Nanobody mutations against a DUF1902 domain-containing protein

The surface that the nanobody covers on its target, a DUF1902 domain-containing protein from Pseudomonadota, is made of helix, strand and loop, and it mixes charged and hydrophobic side chains. All structures and changes in binding described here are computed, not measured.

Target sequence: MPTGKMIHVKAIWDDEANVWVAESDDIPGLITEASGWERLMEKLRVLIPELLEANGMLEEGTESEIPFHLLGERRETIHYRAA

Starting nanobody (VHH, 126 residues): EVQLVESGGGVVQPGGSLRLSCAASGFTIGKSVIYWYRQAAGIERELIASITVSGYKKYVKSVKGRFTISRDNSENTMYLQMNSLRAEDTGLYYCAKDDDFGFFRYVRNLGKFGYWGQGTLVTVSS

Computed backbone of the complex, before any changes:
């Protein structure tokens, strides 16, 4: 695993399903969803190490820190009636 | 109650194909993120493929281009089409349901610990 390589995860709000959908170009196989940000983080804490290991991106028997950036994007429309 | 039952495993030669099924009851399969895991002897279960409610599909490097996850909402069933099978694909294959309240944590931790379904065995041998 390259030292200093940052893992980027992007989460986009899906208006139809009312969930954050998270994926990453840095982690093959990563896709998940959650209705709340904290729940999404809980899922990512489990999924990221599992997928890094499954893709041979972690050294066996080594304890390590896995830093990652999570960037969320959500578009909203405010429905407002002026008096 | 939520249940997922895997089937379709078997013995196949290298280069062969199999289609695994994951029949769901107790929930609508098209309304959850579904994962496929596999477990080789002496190794922890590994996640290999995912499909979201919106139909996004993702695969780990070792199966990308060879395996295809899909679903049939009318049969409430998820599938894993496995092509170009290799000896290293040998193992027990499990499907798993994701939801907002920690299905993943239960599958991994002891609360549902050791409570993987029976799985379906895929053996790729010469």

Residues are numbered sequentially along each chain, not by an antibody scheme. Each step makes a mutation in the working design, meaning the best binder so far, and is judged against it. The starting nanobody cannot be placed on the target with confidence.

The Val53→Thr variant, changed in CDR2, is predicted to bind the target better. Thr53 rests against Glu33, a strand residue of the target, and hydrogen bonds to it through both backbone and side chain. Threonine has nearly the shape of valine but replaces a methyl with a hydroxyl, which plausibly suits an acidic neighbor. The variant becomes the working design.

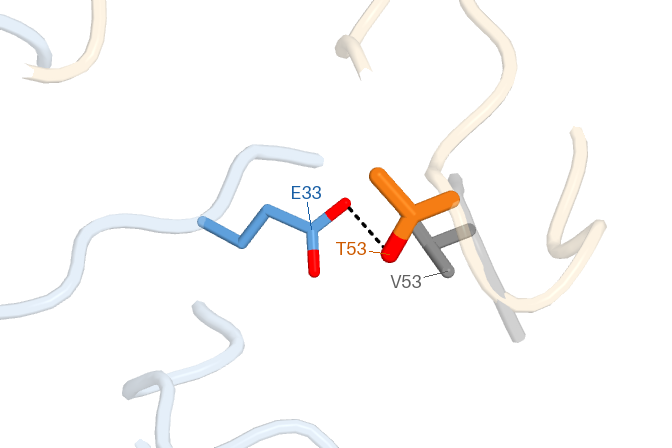
Val53→Thr beside target Glu33, with the old side chain in gray, the new one in orange and the target's residues in blue. Only one of the repeated predictions is pictured each time, with dashes for its possible hydrogen bonds; the text follows the consensus of the predictions, so the two can differ.

The Lys58→Met substitution in CDR2 greatly reduces predicted affinity. Lys58 forms a salt bridge with target Glu23 and lies against target Gly29, Leu30 and Ile31, whereas the methionine variant has no reliable placement. Methionine keeps most of the bulk without the charge, so it may take up room while giving nothing back. Lys58 stays.

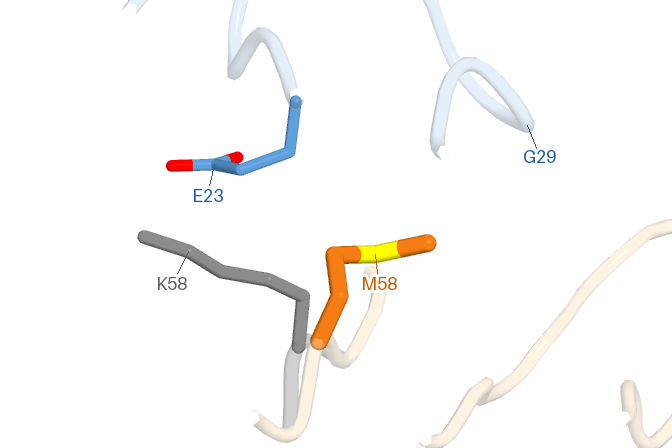
Lys58→Met near target Glu23 and Gly29, with the old binder laid onto the new pose.

With Ser50→Leu, also in CDR2, the modelled interface is far worse than that of the working design. Ser50 just grazes the target's loop residues Gly29 and Ile31, and with leucine the binding mode becomes uncertain. There may be too little room beside the loop for a large side chain. The mutation is dropped.

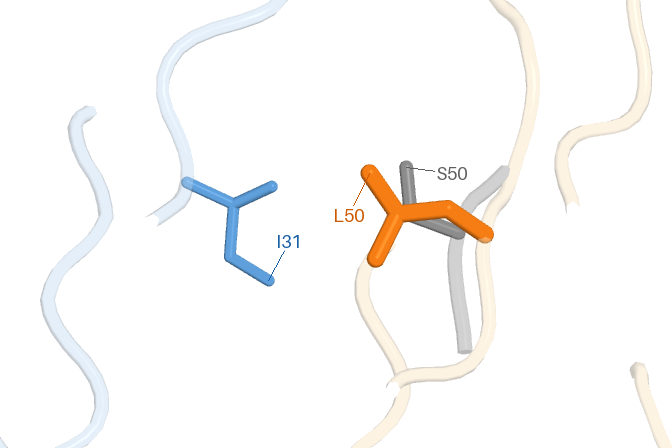
Ser50→Leu near target Ile31, with the old binder superposed on the new pose.

Lys58→Val is predicted to be strongly unfavorable for binding. Valine cannot replace the lysine's salt bridge to target Glu23, and no convincing complex emerges. Its branch close to the backbone may also fit poorly against target Gly29, Leu30 and Ile31, where the flexible lysine lies. The working design is unchanged.

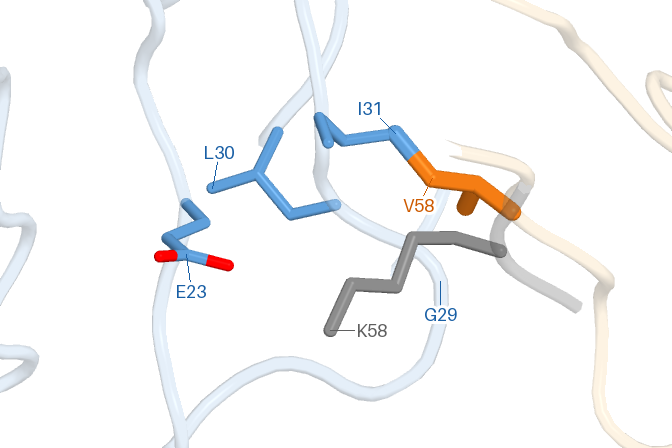
Lys58→Val with target Glu23, Gly29, Leu30 and Ile31.

Tyr59→Thr, applied to CDR2, yields a binder predicted to be about equivalent to the working design. Either residue makes a backbone-to-backbone hydrogen bond with target Gly29, which probably explains why the side chain matters little. Elsewhere, binder Thr52 gains packing against target Thr32, while binder Lys61 loses its packing against target Asn55. Tyr59 is retained.

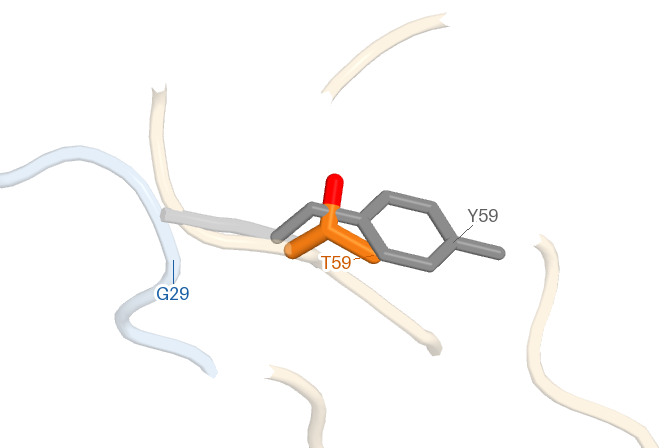
Tyr59→Thr beside target Gly29.

As far as predicted binding goes, Thr52→Asp in CDR2 is highly detrimental. Thr52 sits against target Ile31, but the aspartate variant finds no dependable position on the target. A carboxylate is costly to bury against a hydrophobic side chain, and the target's nearby Glu33 may repel it. The mutation is not kept.

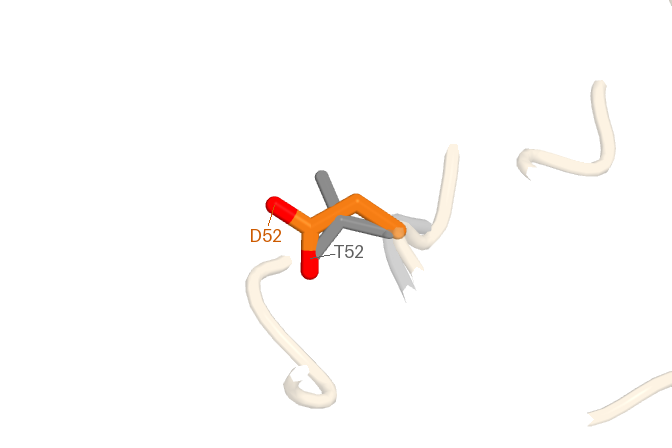
Thr52→Asp, with the old binder laid onto the new pose and no target residue close enough to draw.

The Phe101→His variant, changed in CDR3, is expected to bind about equally well. Phe101 has no lasting contact with the target, and histidine only brushes the target's helical residue Arg39. So light a touch seems to add little, and Phe101 stays.

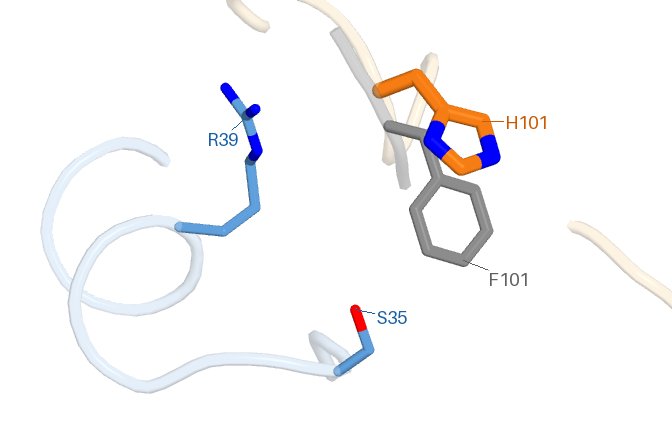
Phe101→His with target Ser35 and Arg39.

The Tyr35→Lys substitution in CDR1 reduces computed affinity. Tyr35 hydrogen bonds to Thr32 on a target strand and packs against Leu47 on a target helix, while the lysine variant cannot be placed reliably. Tyrosine offers a hydroxyl to one partner and a broad ring to the other, and a flexible, charged lysine probably cannot serve both. Tyr35 is retained.

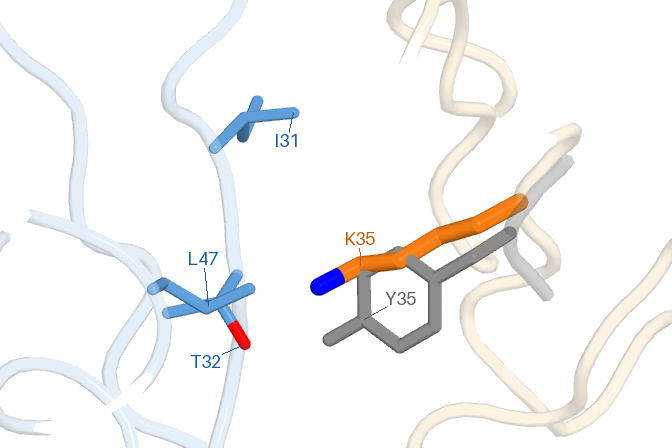
Tyr35→Lys with target Ile31, Thr32 and Leu47.

For Ser50→Val, the predicted interface falls far below that of the working design. Serine's light contact with target Gly29 and Ile31 gives way to an uncertain pose. Valine is smaller than leucine and still fares badly, suggesting that even modest added bulk, or the loss of the hydroxyl, is costly here. Ser50 stays.

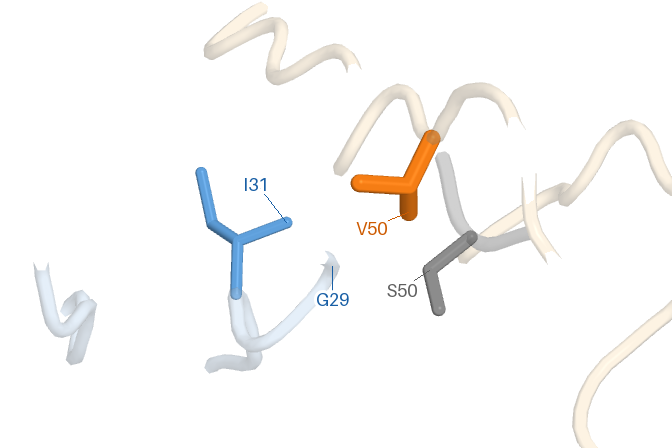
Ser50→Val beside target Gly29 and Ile31.

Ser50→Glu is computed to be very unfavorable for binding and is discarded. The variant has no trustworthy pose to compare with serine's fit beside the target loop. Since a polar replacement does as badly as the hydrophobic ones, size is the simplest shared explanation, though all of them also remove the hydroxyl.

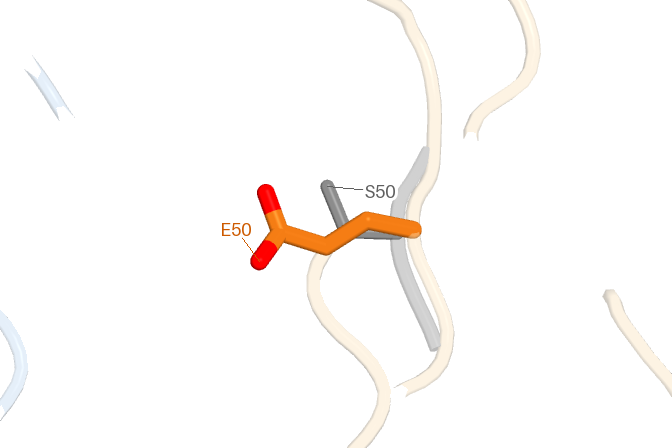
Ser50→Glu, with the old binder superposed on the new pose and no target residue near enough to show.

Lys58→Gly yields a much tighter binder in the prediction. The salt bridge to target Glu23 is gone, and glycine only skims target Gly29 and Ile31. Elsewhere, binder Thr52 gains packing against target Thr32, and binder Lys61 gains a hydrogen bond to the backbone of target Asn55. One reading is that a side chain at position 58 hinders the seating of CDR2 against the target loop, a cost that lysine partly repays with its salt bridge and that methionine and valine do not. The working design now carries Val53→Thr + Lys58→Gly.

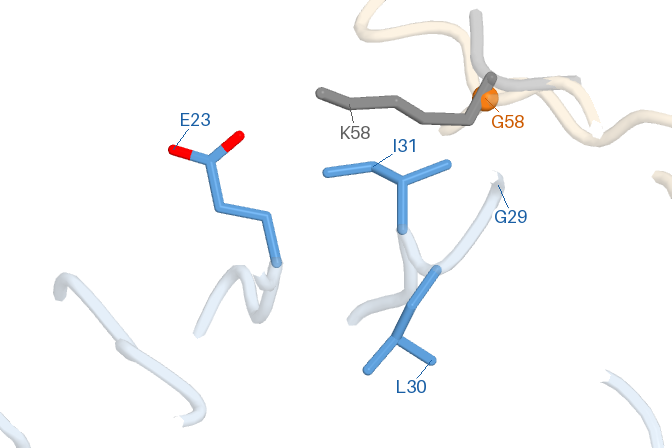
Lys58→Gly with target Glu23, Gly29, Leu30 and Ile31.

For modelled binding to the target, Gly102→Pro in CDR3 is neutral. Gly102 makes a glancing contact with target Arg39, and proline makes no consistent contact. Neither that touch nor glycine's flexibility appears to matter much. Gly102 is retained.

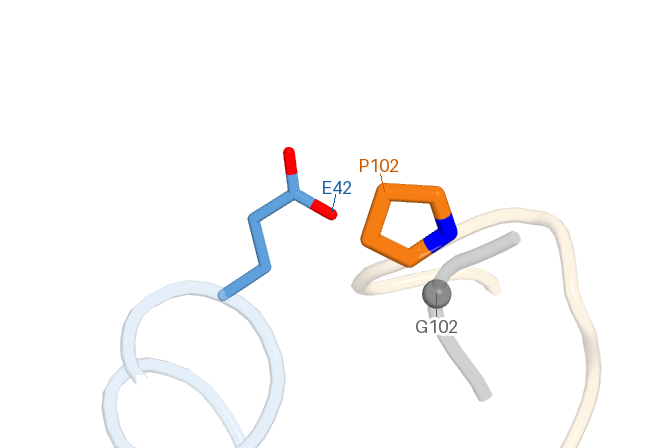
Gly102→Pro with target Glu42.

The Thr52→Ile variant is predicted to bind the target better. Thr52 packs against target Ile31, Thr32 and Glu33, and isoleucine keeps these partners while also reaching target Val21, with which binder Tyr56 loses contact. Isoleucine is branched like threonine but larger and nonpolar, so it probably suits the hydrophobic patch formed by the target's Val21 and Ile31. That would also fit the poor result with aspartate. Ile52 joins the working design.

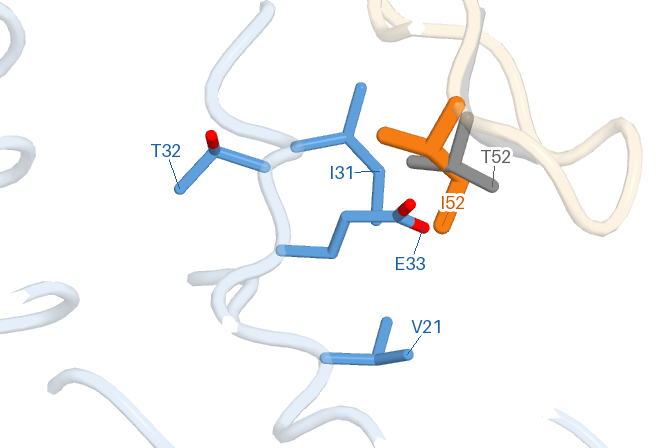
Thr52→Ile with target Val21, Ile31, Thr32 and Glu33.

The Lys112→Ile substitution in CDR3 is neutral with respect to predicted affinity. Neither residue stays in contact with the target, so the added hydrophobic surface has no evident partner. Binder Asp98 loses its packing against target Lys43, with no apparent net cost. Lys112 stays.

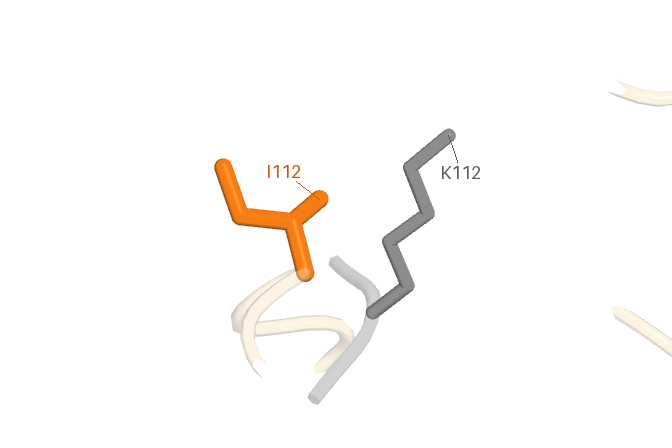
Lys112→Ile, with no target residue close enough to draw.

With Gly111→Lys, the computed interface is about as good as that of the working design. This CDR3 position does not engage the target steadily before or after, and the new positive charge finds no lasting partner among the target's acidic residues. The mutation is not carried forward.

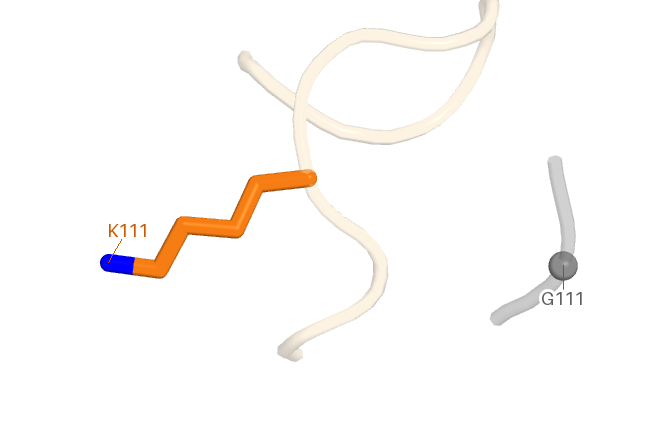
Gly111→Lys, with the old binder laid onto the new pose and no target residue within drawing range.

Val107→Tyr, also in CDR3, is predicted to be neutral for binding. Valine has no persistent contact with the target, and tyrosine gains none despite its longer reach. Val107 is retained.

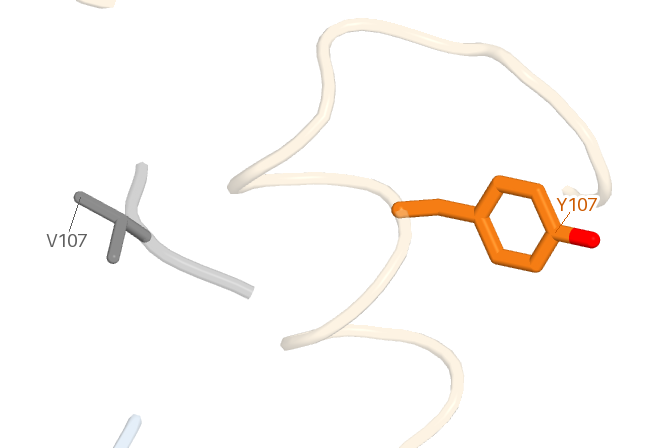
Val107→Tyr, with the old binder superposed on the new pose and no target residue near enough to show.

Tyr56→Phe in CDR2 yields a binder expected to match the working design. Both rings lie against target Ile31, which suggests that the ring supplies the contact and the hydroxyl is dispensable. Tyr56 stays.

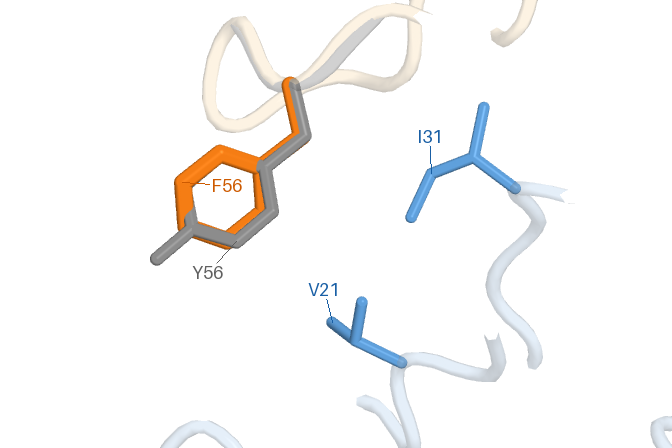
Tyr56→Phe with target Val21 and Ile31.

As far as computed binding goes, Arg108→Asn in CDR3 is neutral. Arg108 forms a salt bridge with the target's helical residue Glu53, and the shorter, uncharged asparagine holds no regular contact. Meanwhile the backbone of binder Asp100 gains a hydrogen bond to target Arg39. The new bond may offset the loss, or the salt bridge may be worth little to begin with. Arg108 is retained.

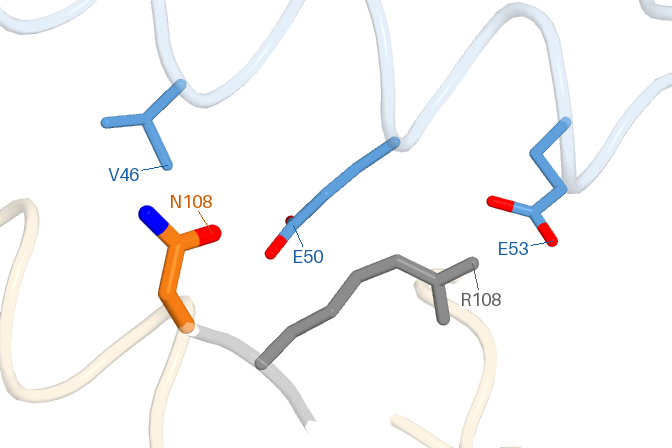
Arg108→Asn with target Val46, Glu50 and Glu53.

The Gly58→Phe variant is predicted to bind far worse. Glycine sits lightly against target Gly29 and Ile31, and with a large ring in its place the complex is no longer well defined. This agrees with the idea that the target loop leaves little room here. Gly58 stays.

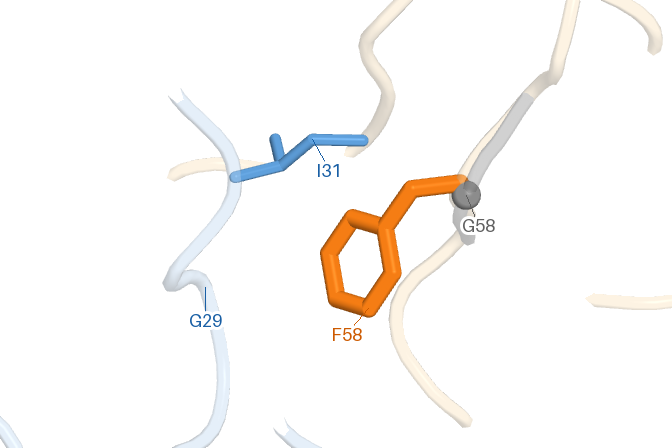
Gly58→Phe near target Gly29 and Ile31, with the old binder laid onto the new pose.

The best design overall carries Thr52→Ile + Val53→Thr + Lys58→Gly, all in CDR2. It is predicted to bind far better than the starting nanobody, and its interface is modelled with confidence.

Final sequence: EVQLVESGGGVVQPGGSLRLSCAASGFTIGKSVIYWYRQAAGIERELIASIITSGYKGYVKSVKGRFTISRDNSENTMYLQMNSLRAEDTGLYYCAKDDDFGFFRYVRNLGKFGYWGQGTLVTVSS

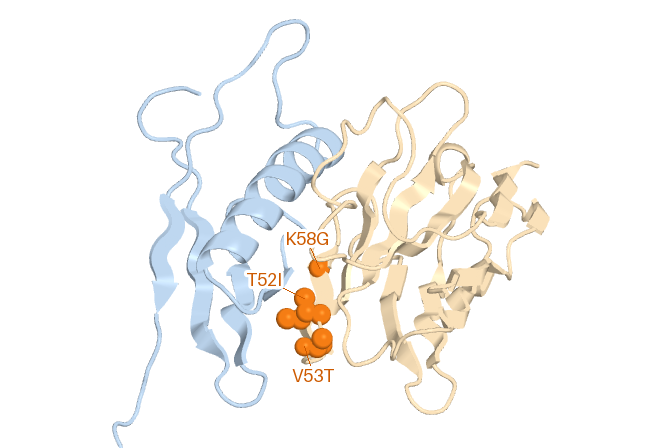
The whole final complex, with the target in pale blue, the binder in pale orange and the side chains that differ from the start as orange spheres.

The predictions favor a binder whose CDR2 fits closely along the target from Gly29 to Glu33. That means a branched hydrophobic residue at binder position 52 for target Val21 and Ile31, and a threonine at 53 to hydrogen bond with target Glu33. Among the residues tried, glycine does best at 58 and serine at 50. Either tyrosine or phenylalanine at 56 covers target Ile31, and position 59 bonds to target Gly29 through its backbone whether it is tyrosine or threonine. In CDR1, tyrosine is favored over lysine at 35, where it spans target Thr32 and Leu47.

Other contacts in the final model come from positions that no step changes, so their worth is untested. Binder Val33 packs against target Glu33. In the framework, binder Tyr37 hydrogen bonds to target Glu50, binder Leu47 meets target Leu51, and binder Val60 and Lys61 engage target Asn55, with the lysine also lying against target Pro28. In CDR3, Asp98 forms a salt bridge with target Lys43, and Phe104 covers target Val46 and Leu47.

The mutations tried at CDR3 positions 101, 102, 107, 108, 111 and 112 leave predicted binding about the same, and the salt bridges from binder positions 58 and 108 both appear dispensable. What the predictions disfavor is a side chain larger than serine at 50, a hydrophobic side chain at 58, a negative charge at 52, and lysine in place of the tyrosine at 35.